The target was the SpoIIAA-like protein from Lachnospiraceae.

Target sequence: MKIIPKEDLIVRESMSLFFGGGEIWFEQLDALSIHKDIILDKFMKDMETIKRPSSPALIGINLDETFVNKEIADTIISNLSQASQFVRKVVFVGLDSKGKKQMKKSIDNNLVPIRFVYTFINDYELAKEWLVNIE

Starting nanobody (VHH), numbered sequentially along the chain: DVQLVESGGGLVQPGGSLRLSCAASGDISSINYVGWYRQAPGKQRELVATINDYGITNYADSVKGRFTISRDNAKNTVYLQMNSLRPEDTAVYYCNAVFITEREGYTDYWGQGTLVTVSS

All structures here, and every gain, loss or lack of change in binding, were computed rather than measured.

With E104P in the binder's CDR3, predicted affinity rose sharply. Glu104 had only grazed the target's Arg88, and proline made no lasting contact, so any benefit was probably indirect, perhaps through loop shape. Binder Thr50 gained a hydrogen bond to the target's Leu111 backbone and Ile100 reached target Ile114, while Glu102 lost its backbone hydrogen bond to Arg88. This became the best design so far.

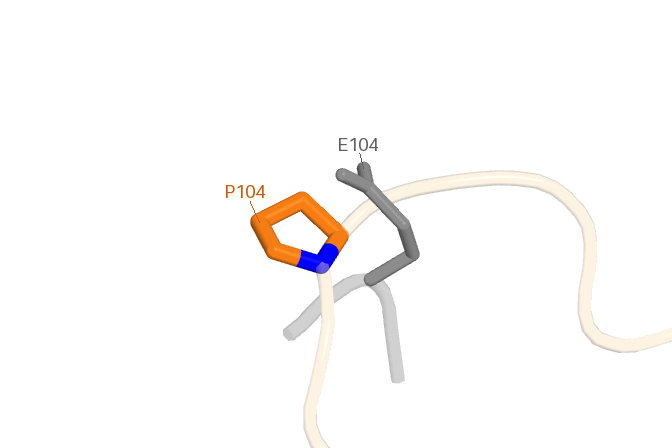
E104P, with no target residue near enough to draw; close-ups show old side chains in gray, new ones in orange and target residues in blue. Throughout, dashed lines are the polar contacts of just the one model drawn; the text counts only contacts that most of the models share.

Combining Y33G in CDR1 with N52F and N58R in CDR2 gave a large predicted loss, and the complex could not be modelled reliably. Binder Tyr33 had lain against target Pro113 and Ile114, Asn58 had hydrogen-bonded to the target's Asp108 backbone, and Asn52 had hardly made contact. Removing the ring or disturbing that bond may have been responsible.

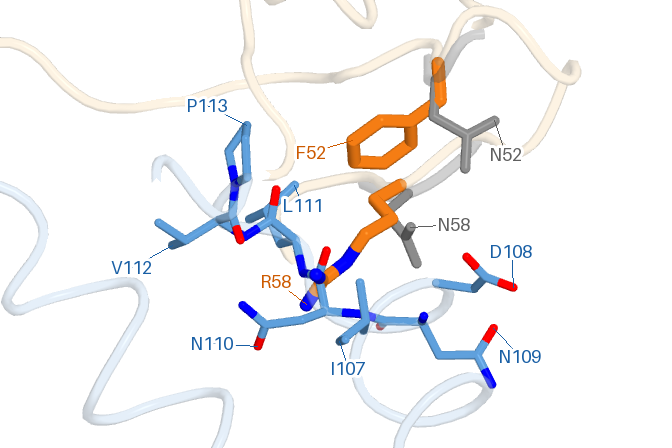
N58R and N52F, laid onto the earlier pose, beside target residues Ile107 to Pro113.

Computed binding went up with Y59E in CDR2 and I100V and G105W in CDR3. Glycine had offered no steady contact, whereas Trp105 spread over the target's Ala57 and Gln85 to Arg88 and hydrogen-bonded to the Val87 backbone. Val100 kept most of the isoleucine's packing, and position 59 stayed peripheral. Binder Tyr33 and Glu102 also gained hydrogen bonds. The indole was the likeliest contributor, though it was not tested alone. All three substitutions were carried forward.

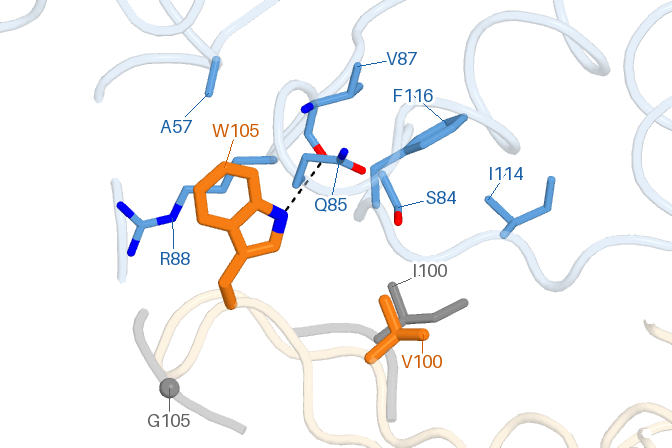
I100V and G105W with target residues including Ala57, Val87, Arg88 and Phe116.

N52K left predicted affinity essentially unchanged. The longer lysine hydrogen-bonded to the backbone of target Asp108 and Asn110, and binder Tyr54 also bonded to that aspartate. Such exposed bonds may barely repay the cost of displacing water and ordering a flexible side chain. The substitution was not kept.

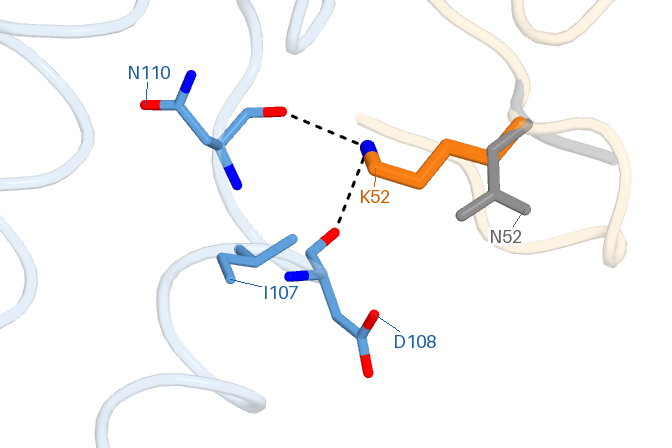
N52K beside target Ile107, Asp108 and Asn110.

The CDR3 mutant carrying V98A, V100L and D108I had a strongly negative predicted effect and no dependable pose. All three binder residues had met the target's Arg115, the valines by packing and the aspartate through a salt bridge. Isoleucine could not supply that charge, and reshaping the valines may have compounded the problem.

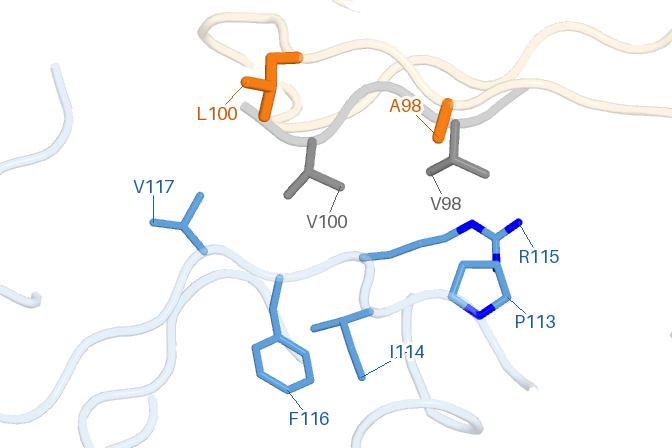
V100L and V98A, overlaid on the earlier pose, with target Pro113 to Val117.

Predicted affinity fell with I56T, E102A and W105G. In CDR2, Thr56 only brushed the target's Asp108, against which isoleucine had packed. Ala102 kept the backbone hydrogen bond to target Arg88 but could not form the salt bridge to Lys89, and Gly105 gave up nearly all of the tryptophan's contacts. Any of these could have contributed.

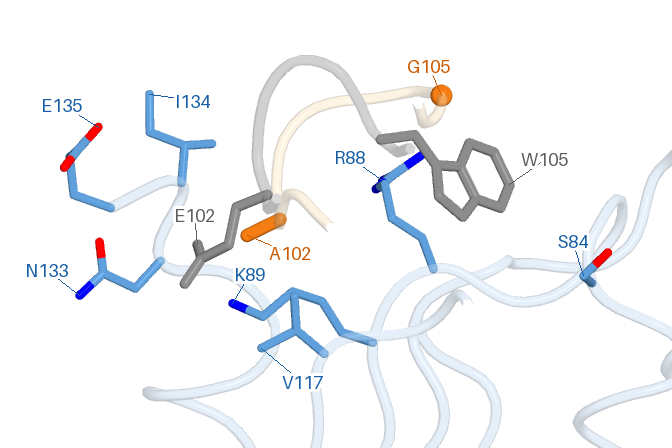
E102A and W105G with target residues including Arg88, Lys89 and Glu135.

Pairing N52K with P104E sent computed binding far down and left the pose uncertain. Because N52K alone had been neutral, suspicion fell on the return to glutamate, or on the combination. Binder Pro104 had made no steady target contact, so lost contacts did not explain the result.

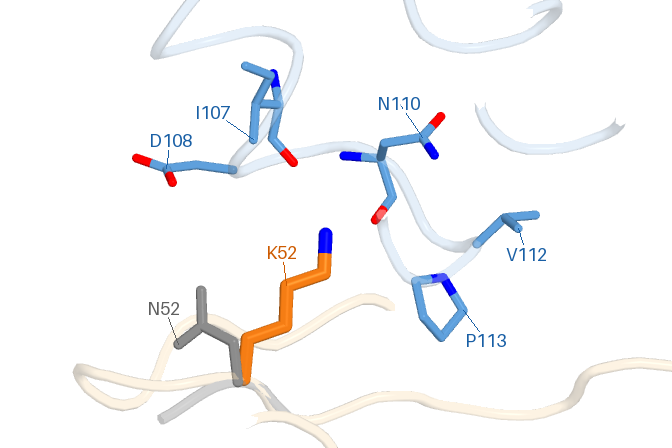
N52K, placed on the earlier pose, near target Asp108, Asn110 and Pro113.

A large predicted loss followed T50L and Y106W. Leu50 in CDR2 still packed against target Pro113 but lacked the hydroxyl to bond to the Leu111 backbone, and framework Leu47 lost contact with target Val112. In CDR3, Trp106 touched Ser84 and Arg115 just as tyrosine had. The contacts pointed toward position 50, where a small polar side chain seemed to fit better.

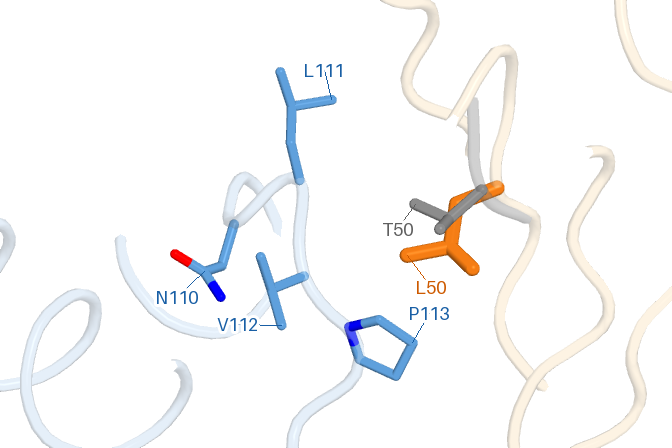
T50L against target Asn110 to Pro113.

For V98I, Y106R and D108N, the predicted effect was strongly negative, with no trustworthy model of the complex. The binder lost both the aromatic ring and the negative charge that had met target Arg115, and gained an arginine that might repel it. The extra bulk at position 98 could not be judged separately.

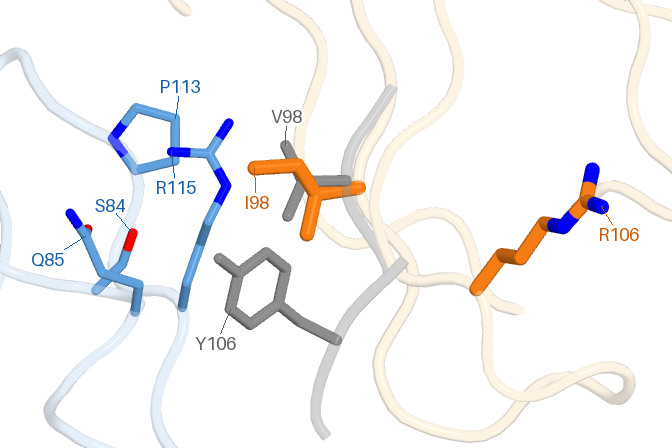
Y106R and V98I, superposed on the earlier pose, with target Ser84, Gln85, Pro113 and Arg115.

Predicted affinity dropped steeply with Y33F, E59Y and W105G. Without the hydroxyl, Phe33 lost the hydrogen bond to the target's Ile114 backbone and packed only on Pro113. Gly105 again vacated the patch around target Val87, while position 59 still scarcely touched Leu111. The missing hydroxyl and indole were both plausible causes.

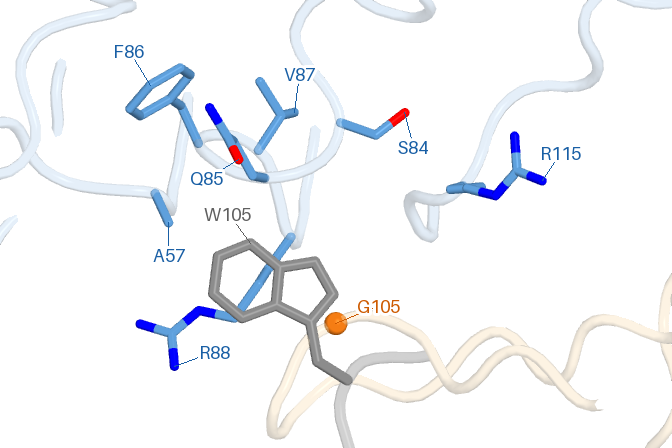
W105G facing target Ala57, Ser84 to Arg88, and Arg115.

The CDR3 substitutions N96E, V100M and E102H produced a large predicted loss, and no convincing pose emerged. Histidine was probably a poor replacement for the glutamate paired with target Lys89, and methionine may have fitted badly where valine had rested on Arg115 to Val117. Binder Asn96 had been only marginally in contact.

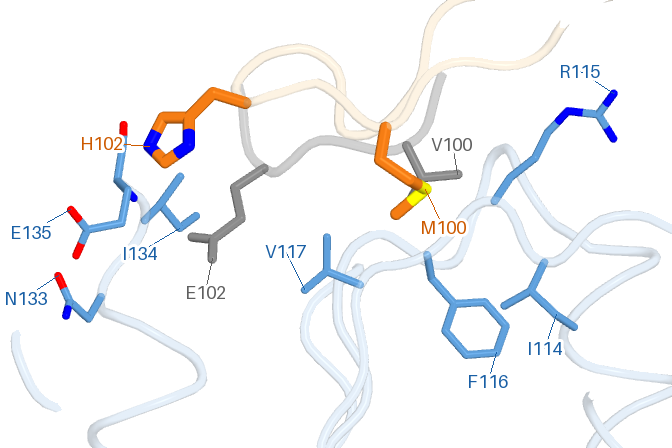
E102H and V100M, laid onto the earlier pose, with target Ile114 to Val117 and Asn133 to Glu135.

Computed binding went down with Y33W, N52R and E59T. Trp33 preserved the tyrosine's packing and its bond to the target's Ile114 backbone, Arg52 added a salt bridge to target Asp108, and Thr59 remained at the margin. These contacts did not account for the loss. As with lysine, a positive charge at binder position 52 brought new interactions without a predicted gain.

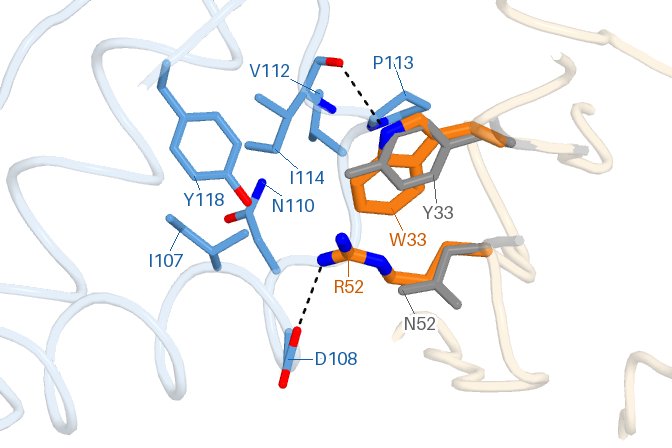
Y33W and N52R with target residues including Asp108, Pro113 and Ile114.

With V98I, E102A and W105G, predicted affinity fell a long way. Ile98 kept the valine's contacts with target Pro113 and Arg115. Ala102, however, lost the Lys89 salt bridge and the Arg88 hydrogen bond, Gly105 made no stable contact, and binder Tyr106 lost touch with target Ser84. CDR3 appeared to have lost much of its hold on this loop.

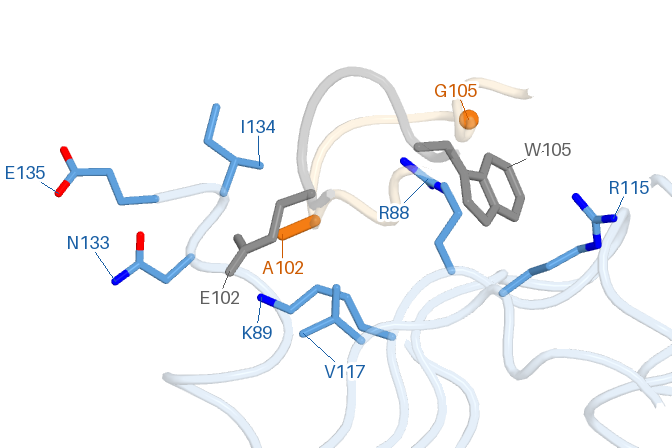
E102A and W105G near target residues including Arg88, Lys89 and Arg115.

I56F with Y106T gave a predicted loss. Phe56 packed on target Asp108 as isoleucine had. Thr106 gained a hydrogen bond to the target's Arg115 backbone but no longer reached Ser84, and binder Glu102 and Trp105 lost their bonds to Arg88 and Val87. The tyrosine ring may have helped to seat the surrounding CDR3.

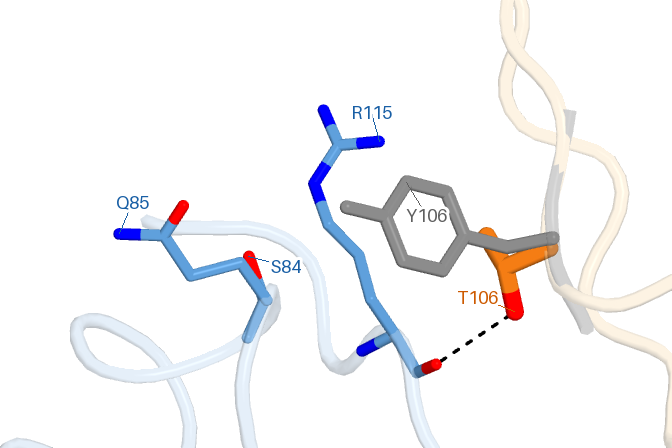
Y106T beside target Ser84, Gln85 and Arg115.

On its own, D108S caused a large predicted loss, and the binder could no longer be placed with confidence. Serine was too short and uncharged to replace the salt bridge to target Arg115. This isolated the binder's Asp108 as important, and suggested that its removal could have sufficed to explain the earlier mutants carrying isoleucine or asparagine there.

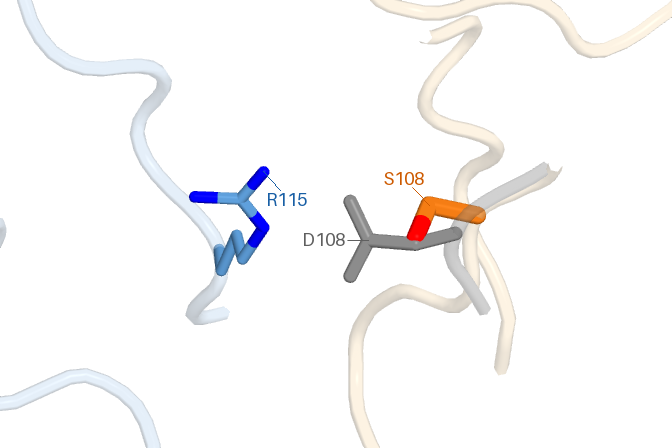
D108S, overlaid on the earlier pose, opposite target Arg115.

The predicted effect of F99K and P104E was positive. Neither phenylalanine nor lysine at CDR3 position 99 made steady target contact, and Glu104 only skimmed Arg88. Binder Arg103 gained a backbone hydrogen bond to target Arg88, while Glu102 lost its bond to Glu135 and Trp105 its contact with Phe86. These shifts did not clearly explain the gain. Proline at 104 was evidently dispensable in this setting, perhaps because Lys99 altered the loop's preferred shape. Both substitutions were kept.

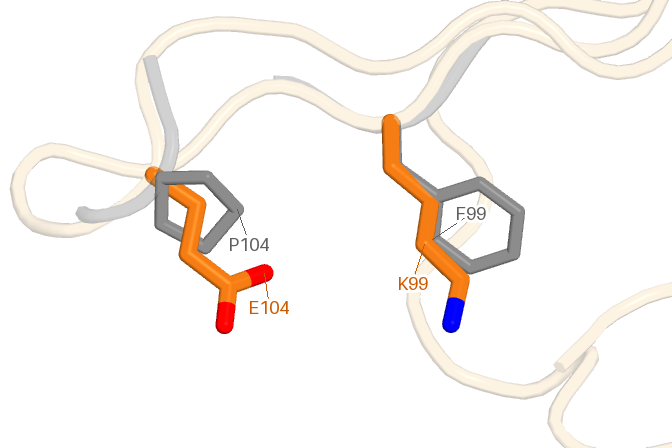
P104E and F99K, with no target residue close enough to be drawn.

That mutant was the best design overall, with a confidently modelled interface and predicted affinity far above the starting nanobody's. It differed from the start by Y59E, F99K, I100V and G105W, position 104 having returned to glutamate.

Final sequence: DVQLVESGGGLVQPGGSLRLSCAASGDISSINYVGWYRQAPGKQRELVATINDYGITNEADSVKGRFTISRDNAKNTVYLQMNSLRPEDTAVYYCNAVKVTEREWYTDYWGQGTLVTVSS

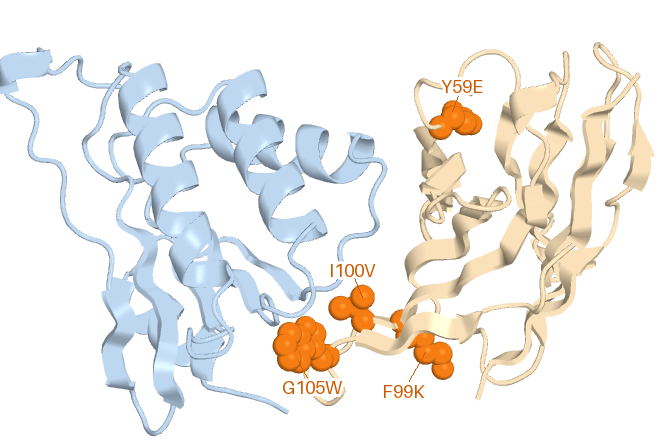
The final complex, with the target in pale blue, the binder in pale orange and the side chains changed from the start as orange spheres.

Overall, the predictions favored a binder that surrounded the target's Arg115, with aspartate at binder position 108 for the salt bridge, compact valines at 98 and 100, and tyrosine at 106. They also favored tryptophan at 105 over the target's Gln85 to Arg88 loop and glutamate at 102 opposite Lys89. Along the target's Asp108 to Ile114 stretch, they favored side chains that both packed and hydrogen-bonded to exposed backbone, namely the binder's Tyr33, Thr50 and Asn58, supported by hydrophobic Leu47 and Ile56. Of these preferences, only the aspartate was established by a single substitution.

The changes to avoid, by these predictions, were neutralizing the binder's Asp108 or Glu102, stripping the rings from 33, 105 or 106, and removing the hydroxyls at 33 or 50. Extra polar contacts from position 52 brought no computed benefit, and the preferred residue at 104 depended on the rest of the binder.